The target is an ADP-ribosyl-(dinitrogen reductase) hydrolase from Psychrobacter. Its site combines one face of a helix with neighbouring strands and loops, and the binder is a nanobody (VHH) of 122 residues.

Target sequence: MIDEHPITKKLVISEKIADKLKLKPGHQVSKTEIAQCFGNNNNTFLIDKRDRHASTPPTKWFVGETDAGRLIKVCFIEYKGLFYIRTAYEANETEIRIFNRNS

Starting nanobody: QVQLVESGGGVVQAGGSLRLSCAASGSTSNIHRMAWYRQAPGNVRRLVAAIRWDRGATNYEDSVRGRFTISRDNAENTVSLQMNSLKPEDTAIYYCNVQVKVPGLRIPEDSWGQGTQVTVSS

Here is the predicted structure of the unmutated complex.
């Protein structure tokens, strides 16, 4: 198959980040699941103000849903039409509430 | 609010089986997903298995795939976890989790059970 989702072509996940997502407990989220989260999200993102001082362009985040119903916090940098993934993991109750309140 | 009541935990020898059950009550008109998590001593709570309420799509942690089966009863708002071929490393407190869609909210809200102990002796 050439591509399953158009969003998959826009995701950039470095080898370092991919290894982190495989190895760190609670962070086991596949590239396919991340693409699903973006595809199901309706382009609603928040800026991570804690990370604004560390990155230009700023880090954005959202809580997305995979096709299986997992609720994932995704942190990424958007640059020249691509989404550079910084981290992804199951969202906790506080993160879900914050996202719901601000989106 | 949603209240969760877990049952079915206990002590079993390695190779044995247990079936956990969790019933949701309260504000349950729009359940999105139910799940089982577990927490072994000194570790973080981790997903074991989850099931989508609408179509029954499932997700399993790799270490339990093929041994554990999650199932749902939509009429009773109940999720069950059949645990076969139990190993000592499955020893943990097992927690039920429910996600409920709330009108006006983009992402469902979570609630957690009190936990039920599963102990697998060698």
């Amino acid at each position: 198959m050439i591509d399953e989702h158009p969003i998959t072509k826009k995701l950039v996940i470095s080898e370092k980040i991919a290894d982190k997502l495989k190895l760190k407990p609670g962070h086991q989220v596949s590239k396919t699941e991340i693409a699903q989260c973006f595809g199901n999200n309706n382009n609603t993102f928040l800026i991570d103000k804690r990370d604004r001082h560390a990155s230009t362009p700023p880090t954005k985040w959202f809580v997305g849903e995979t096709d299986a119903g997992r609720l994932i916090k995704v942190c990424f940098i958007e640059y020249k039409g691509l989404f550079y993934i910084r981290t992804a993991y199951e969202a906790n109750e506080t993160e879900i509430r914050i996202f719901n309140r601000n989106s | 609010q949603v209240q969760l009541v877990e049952s079915g935990g206990g002590v079993v020898q390695a190779g044995g089986s247990l079936r956990l059950s969790c019933a949701a009550s309260g504000s349950t008109s729009n359940i999105h997903r139910m799940a089982w998590y577990r927490q072994a001593p000194g570790n973080v709570r981790r997903l074991v298995a989850a099931i989508r309420w609408d179509r029954g799509a499932t997700n399993y942690e790799d270490s339990v795939r093929g041994r554990f089966t999650i199932s749902r009863d939509n009429a009773e708002n109940t999720v069950s976890l059949q645990m076969n071929s139990l190993k000592p490393e499955d020893t943990a407190i097992y927690y039920c989790n429910v996600q409920v869609k709330v009108p006006g909210l983009r992402i469902p809200e979570d609630s957690w059970g009190q936990g039920t102990q599963v102990t697998v002796s060698s």

Numbering runs sequentially along each chain and follows no antibody scheme. Initially, the nanobody's CDR1 and CDR2 loops meet the target around Glu65 to Gly69, while CDR3 reaches target Leu71 and the helix carrying Ile96, Phe99 and Asn100. None of these binders has been made or assayed, so structures and outcomes alike are predictions. Each mutant is built on the best design so far, called the baseline, and compared with it.

## Mutant 1

What does Arg33Ala + Leu105Val do, given that Arg33 in CDR1 rests on target Gly69 and Leu105 in CDR3 on target Asn100?

The mutant underperforms in silico and cannot be placed reliably on the target. Shortening both side chains may remove support from two loops, though neither edit can be singled out.

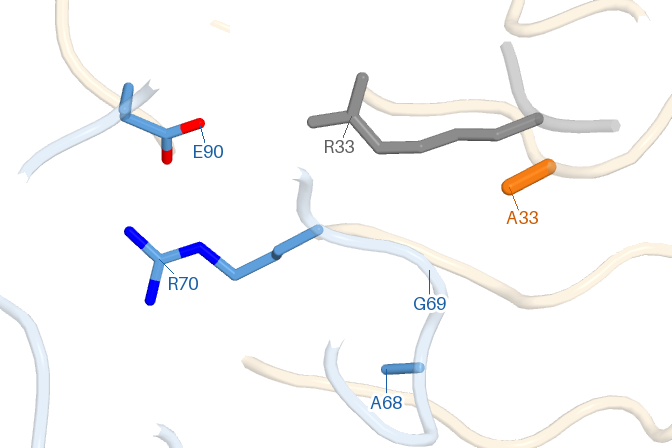
Arg33Ala is shown near target Ala68, Gly69 and Arg70, with the old side chain gray, the new one orange and the target's residues blue. These views use one predicted model apiece and draw its polar contacts as dashes; a bond that most other predictions lack is treated as absent in the text.

## Mutant 2

Arg52 in CDR2 forms a salt bridge with target Glu65, hydrogen-bonds to the target's Asp67 backbone and touches its Ala68. How does Arg52Gln fare?

It is expected to enhance affinity and becomes the baseline. Gln52 makes no lasting target contact, but binder Arg33 gains a hydrogen bond to the target's Ala68 backbone. Removing one arginine perhaps lets the other settle against this loop.

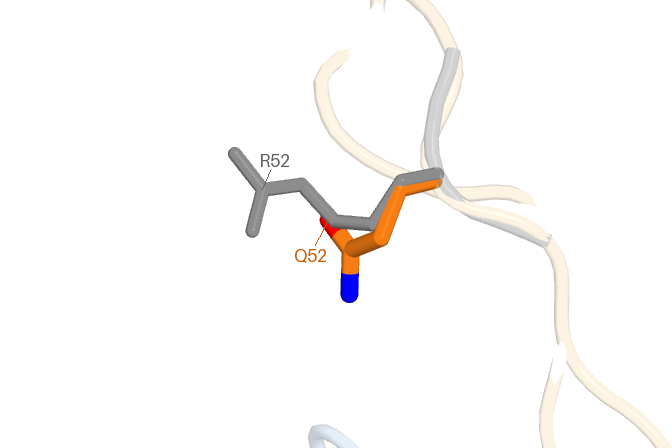
Arg52Gln is shown with the old binder laid onto the new pose and no target residue close enough to draw.

## Mutant 3

Leu105 touches target Asn100, while Ile107 in CDR3 nestles among target Val63, Leu71, Ile96 and Phe99, its backbone hydrogen-bonded to Asn100. What follows from Leu105Asp + Ile107Val?

This mutant is expected to be a much weaker binder, and its position is uncertain. Valine may underfill the hydrophobic patch, or aspartate may be costly to bury beside it.

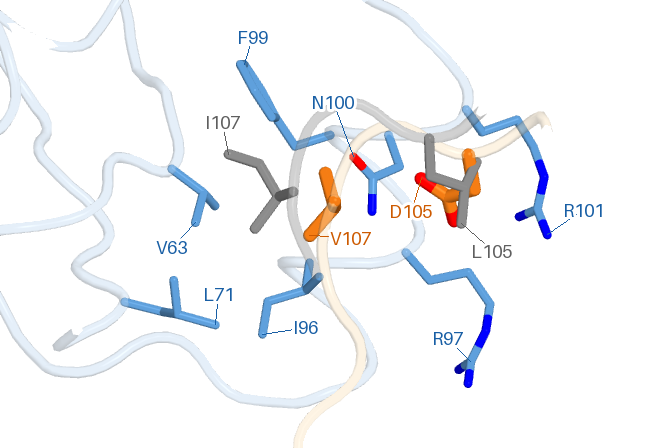
Leu105Asp + Ile107Val is laid onto the earlier pose beside target Val63, Leu71, Ile96, Phe99 and Asn100.

## Mutant 4

What about Arg33Ser + Arg106Ser? Arg33 hydrogen-bonds to the target's Ala68 backbone and touches its Gly69. Arg106 in CDR3 lies against target Thr44, with a backbone hydrogen bond to target Asn100.

The pair is expected to reduce affinity sharply, and no dependable binding geometry emerges. Serine probably lacks the reach or charge needed at one or both positions.

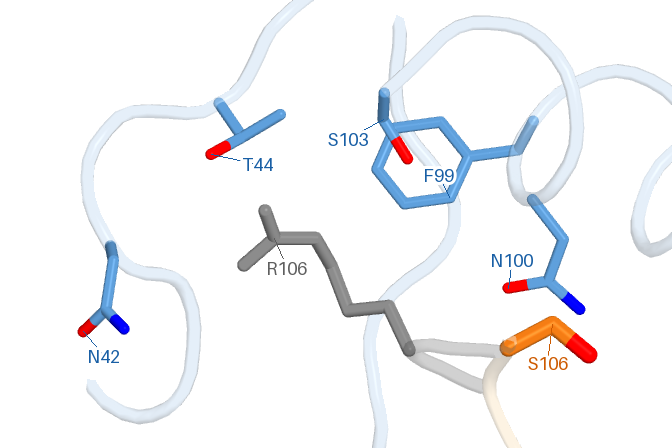
Arg106Ser is laid onto the earlier pose near target Thr44, Phe99 and Asn100.

## Mutant 5

Leu105 meets target Asn100, and Asp110 in CDR3 sits near target Glu93, which is also negative. How does Leu105Ile + Asp110Tyr compare?

It far outperforms the baseline in silico, and both edits carry forward. Ile105 keeps the Asn100 contact. Tyr110 hydrogen-bonds to the target backbone at Ala91 and Glu93 and lies against Asn92, Glu93 and Ile96. Trading repulsion for contact is a plausible explanation, although the edits are not tested separately.

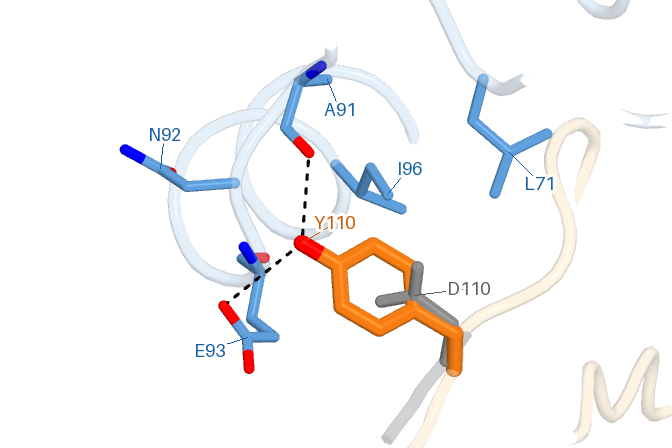
Asp110Tyr is shown with target Ala91, Asn92, Glu93 and Ile96.

## Mutant 6

What happens with Ile107Thr + Pro108Lys? Ile107 occupies the hydrophobic patch, and its neighbour Pro108 only grazes target Glu65, Leu71 and Ile96.

A much weaker binder is expected, with no trustworthy placement. Both edits bring polar groups to a largely nonpolar surface, which probably cannot compensate for the water they shed.

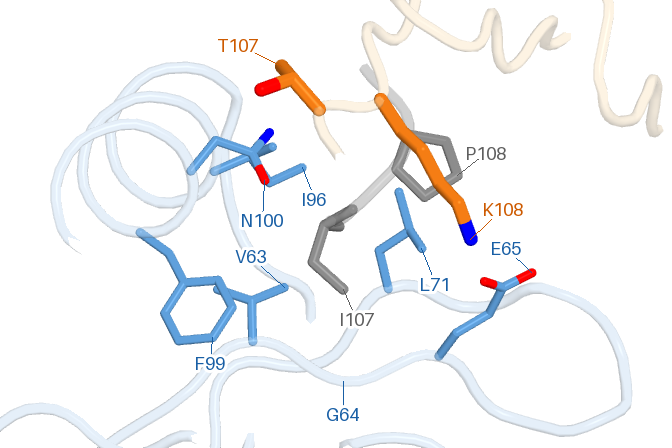
Ile107Thr + Pro108Lys is laid onto the earlier pose near target Val63, Glu65, Leu71 and Ile96.

## Mutant 7

Pro103 in CDR3 has no persistent contact with the target. Does Pro103Ala matter?

The edit is expected to reduce affinity. Alanine makes no regular contact either, so contacts do not explain the result. Proline's rigidity may help shape the loop.

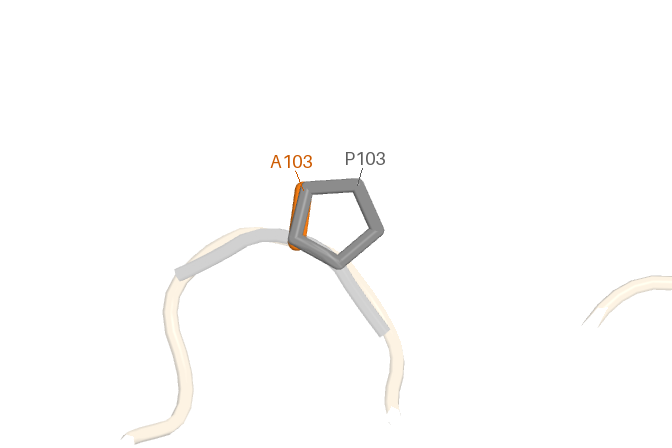
Pro103Ala is shown with no target residue close enough to draw.

## Mutant 8

Arg33 now forms a salt bridge with target Glu65 and touches target Ala68 and Gly69. Gln99 in CDR3 hydrogen-bonds to that glycine's backbone and meets target Leu71. What does Arg33Trp + Gln99Val do?

It underperforms heavily in silico, and the nanobody sits differently. Trp33 still touches Ala68 and Gly69, and Val99 touches Gly69, but the polar links are gone. They may help set the nanobody's orientation.

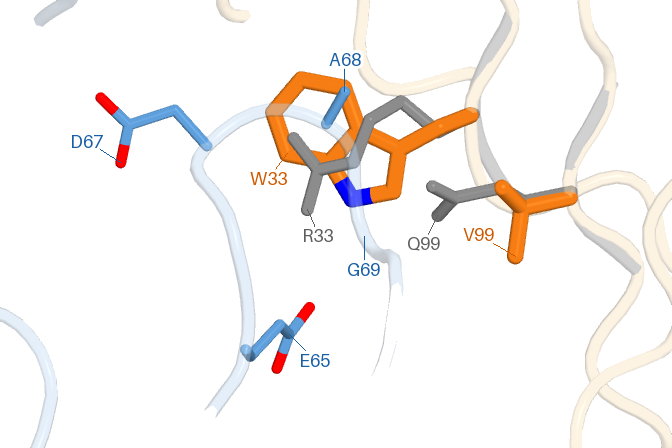
Arg33Trp + Gln99Val is shown near target Glu65, Ala68 and Gly69, with the old binder laid onto the new pose.

## Mutant 9

Glu109 in CDR3 skims target Ile96, Arg97 and Asn100. What is the effect of Glu109Gln?

The mutant is expected to be a weaker binder, although glutamine skims the same residues. Binder Pro108 gains contact with target Leu71, and binder Trp112 hydrogen-bonds to target Glu93. However, binder Ile105 leaves Asn100, and Tyr110 loses its links to target Ala91 and Asn92. The negative charge near Arg97 may help position this baseline's loop.

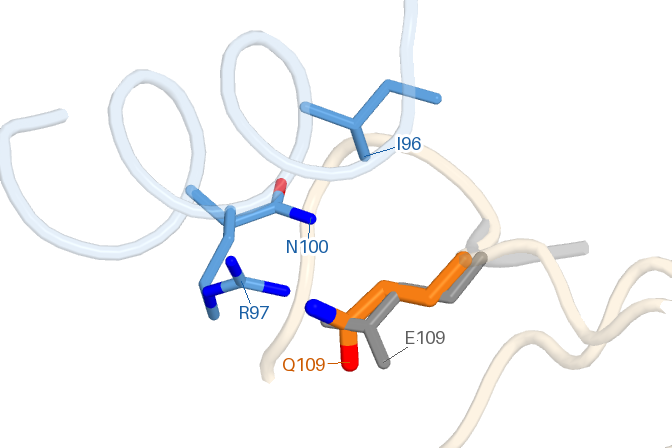
Glu109Gln is shown beside target Ile96, Arg97 and Asn100.

## Mutant 10

How does Gln99Tyr + Pro108Ile fare, when Gln99 links to the target's Gly69 backbone and Leu71, and Pro108 brushes its Glu65, Leu71 and Ile96?

The edits are expected to reduce affinity greatly, and the complex is poorly defined. Larger side chains may crowd Leu71, or the loop may miss glutamine's hydrogen bond or proline's stiffness.

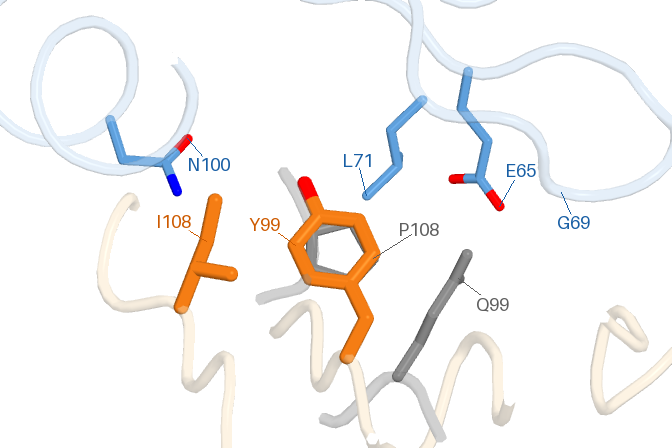
Gln99Tyr + Pro108Ile is shown with target Glu65, Gly69, Leu71 and Asn100.

## Mutant 11

Ile105 leans against target Asn100. What comes of Ile105Pro?

In silico, it underperforms by a wide margin. Pro105 only brushes target Asn42. Binder Arg106 now touches Asn100 but loses its backbone hydrogen bond there, along with its contacts with target Thr44 and Phe99. Proline's restricted backbone probably pulls this neighbour out of place.

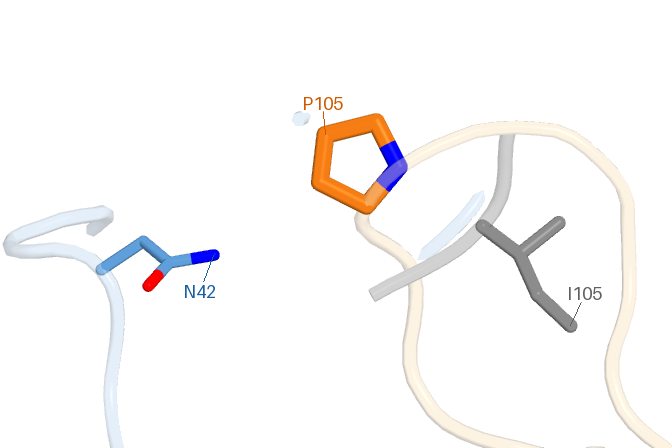
Ile105Pro is shown near target Asn42, with the old binder laid onto the new pose.

## Mutant 12

Ile107 fills the hydrophobic patch, while Tyr110 engages target Ala91, Asn92, Glu93 and Ile96. What does Ile107Ser + Tyr110His give?

It is expected to give a far weaker binder, whose contacts cannot be assigned with confidence. Small, polar serine seems poorly suited to the patch, though histidine may contribute to the loss.

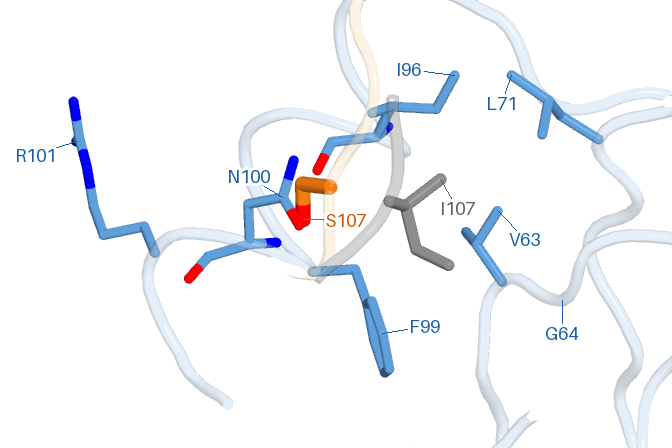
Ile107Ser is laid onto the earlier pose among target Val63, Leu71, Ile96 and Phe99.

## Mutant 13

What about Glu109Tyr + Tyr110Ile? Glu109 lightly touches target Ile96, Arg97 and Asn100. Tyr110 hydrogen-bonds to the target backbone at Ala91 and Glu93 and also meets Asn92 and Ile96.

The mutant is expected to be a stronger binder and becomes the baseline. Tyr109 lies firmly against Ile96, Arg97 and Asn100, while Ile110 touches Glu93 and Ile96 without the hydrogen bonds. Binder Pro108 meets target Leu71, and framework Tyr37 contacts and hydrogen-bonds to target Glu90. Together, the edits probably cover the helix better.

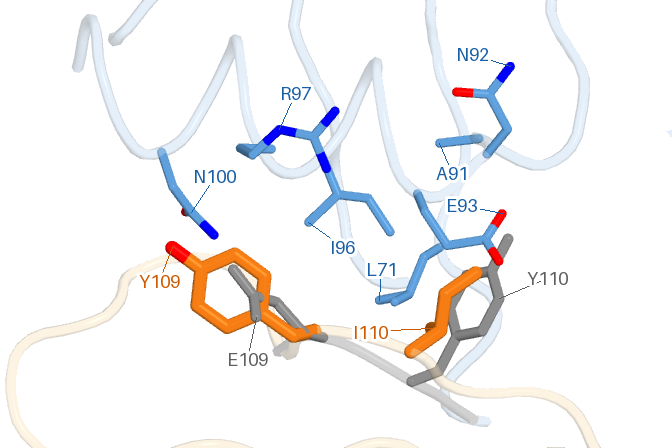
Glu109Tyr + Tyr110Ile is shown against target Glu93, Ile96, Arg97 and Asn100.

## Mutant 14

Arg33 hydrogen-bonds to the target's Ala68 backbone and rests on its Gly69. How does Arg33Lys compare?

It is expected to reduce affinity severely. Lysine only grazes target Glu65, Ala68 and Gly69. Binder His32 loses its hydrogen bond to Glu65, and binder Tyr37 lets go of target Glu90. Since the charge is unchanged, arginine's flat, hydrogen-bonding guanidinium group is probably what matters.

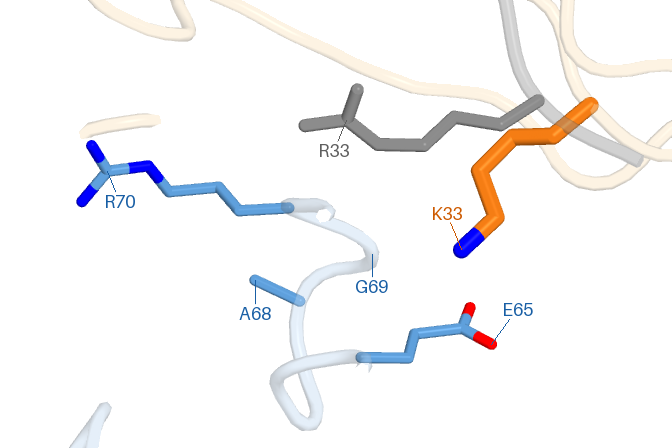
Arg33Lys is shown near target Glu65, Ala68, Gly69 and Arg70.

## Mutant 15

Asn59 in CDR2 touches target Ala68, and Pro108 touches target Leu71. What follows from Asn59Val + Pro108Trp?

The mutant underperforms drastically in silico and finds no convincing fit. Tryptophan may be too bulky beside Leu71, but valine's share is unknown.

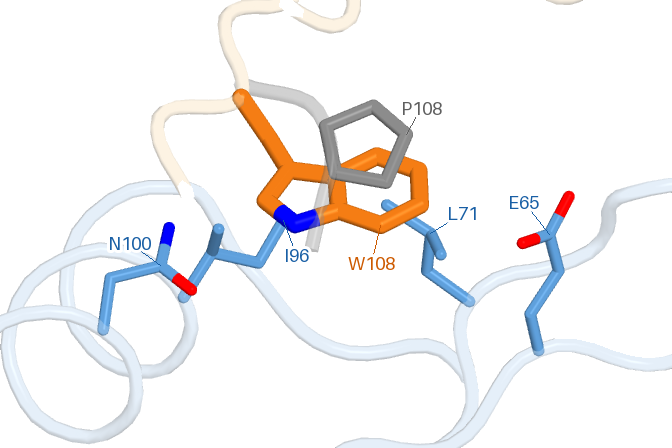
Pro108Trp is shown with target Glu65, Leu71, Ile96 and Asn100.

## Mutant 16

What does His32Asn + Arg106Tyr do? His32 in CDR1 hydrogen-bonds to target Glu65, while Arg106 hydrogen-bonds to target Thr44 and lies along it and target Phe99.

The result is expected to be a much weaker binder. Asn32 scarcely reaches Glu65. Tyr106 keeps Phe99 but trades Thr44 for target Asn42, hydrogen-bonding to its backbone. Framework Arg46 loses a hydrogen bond to target Gln28, and binder Pro108 leaves target Leu71, suggesting that the disturbance spreads across the interface.

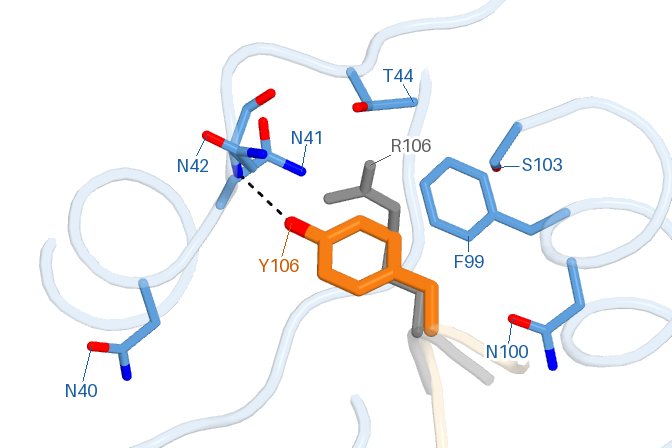
Arg106Tyr is shown near target Asn42, Thr44 and Phe99.

## Mutant 17

Tyr109 covers target Ile96, Arg97 and Asn100, and Ile110 meets target Glu93 and Ile96. How does Tyr109Ile + Ile110Met fare?

It underperforms in silico. Met110 adds target Asn92, and binder Gln52 hydrogen-bonds to the target's Asp67 backbone, but Ile109 merely skims Asn100. Binder Arg46 and Pro108 also lose their links to target Gln28 and Leu71. Isoleucine probably cannot span the helix as the aromatic ring does.

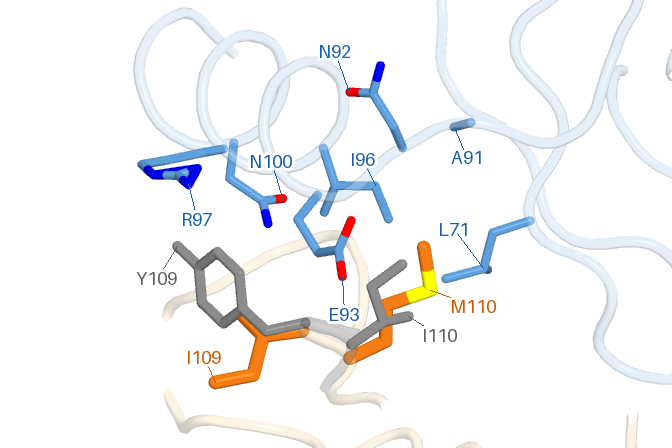
Tyr109Ile + Ile110Met is shown with target Asn92, Glu93, Ile96, Arg97 and Asn100.

## Mutant 18

With Arg33 on target Ala68 and Gly69, and Arg106 on target Thr44 and Phe99, what is the effect of Arg33Ile + Arg106Asp?

The pair is expected to reduce affinity steeply, leaving the binding mode unresolved. Isoleucine's side chain cannot hydrogen-bond, and aspartate is short and reverses the charge, so either edit could be responsible.

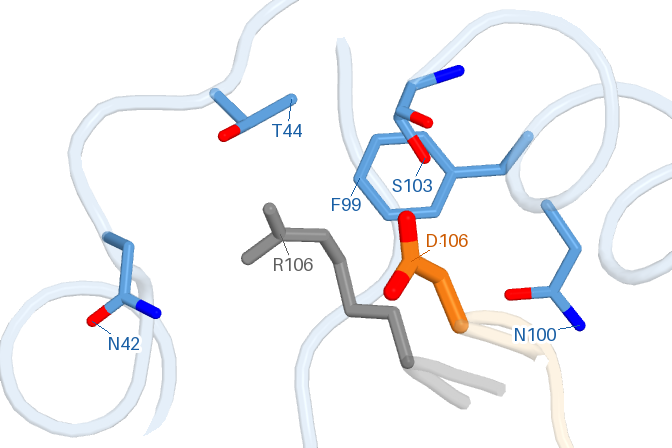
Arg106Asp is laid onto the earlier pose near target Thr44, Phe99 and Asn100.

## Mutant 19

Asn59 contacts target Ala68, and Arg106 engages target Thr44 and Phe99. What happens with Asn59Thr + Arg106Lys?

The mutant roughly matches the baseline in silico, and the edits are not kept. Thr59 brushes Ala68, while Lys106 shifts to target Ser103. A long, positive side chain may matter more at 106 than any particular contact.

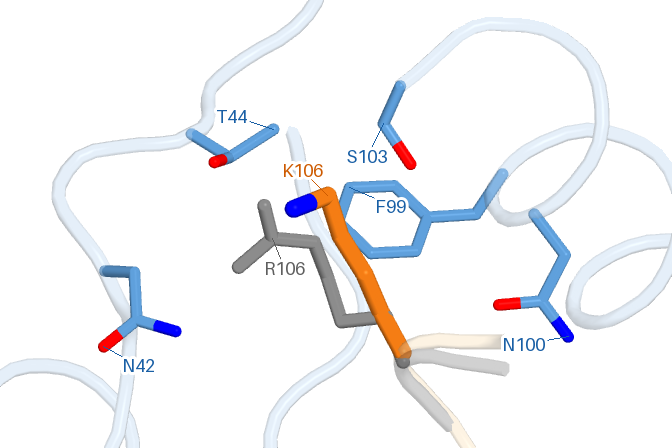
Arg106Lys is shown near target Thr44, Phe99 and Ser103.

## The design and its target

The best design overall is mutant 13, which differs from the start by Arg52Gln + Leu105Ile + Glu109Tyr + Asp110Ile. It is expected to be a much stronger binder than the starting nanobody, and its interface is predicted with confidence.

Final nanobody: QVQLVESGGGVVQAGGSLRLSCAASGSTSNIHRMAWYRQAPGNVRRLVAAIQWDRGATNYEDSVRGRFTISRDNAENTVSLQMNSLKPEDTAIYYCNVQVKVPGIRIPYISWGQGTQVTVSS

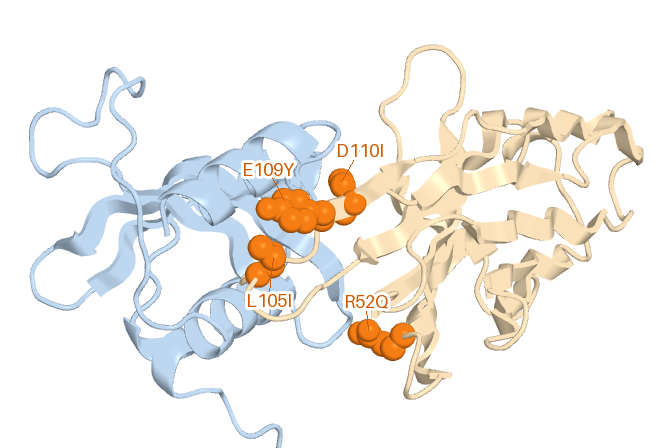
The final complex is shown with the target pale blue, the binder pale orange and the side chains that differ from the start as orange spheres.

The predictions favor a CDR3 that covers the target's hydrophobic patch and adjoining helix. Binder Ile107 sits among target Val63, Leu71, Ile96 and Phe99, followed along the loop by compact Pro108, aromatic Tyr109 and nonpolar Ile110. Position 106 appears to suit a long, positive side chain. Much of this evidence comes from paired edits, so individual contributions are inferred.

Around that core, the predictions favor well-placed hydrogen bonds. Arginine at binder position 33 reaches the target's Ala68 backbone, and even lysine does not substitute. Binder His32, Gln99, Tyr37 and Arg46 bond to target Glu65, Gly69, Glu90 and Gln28, respectively. At binder position 52, glutamine is preferred to arginine despite making less contact.

The modelled results argue against replacing the binder's Arg33 or Pro103 and against proline at 105. Less directly, they advise avoiding smaller or polar side chains at 107, larger ones at 108, the loss of Gln99, and a negative charge at 110 beside target Glu93.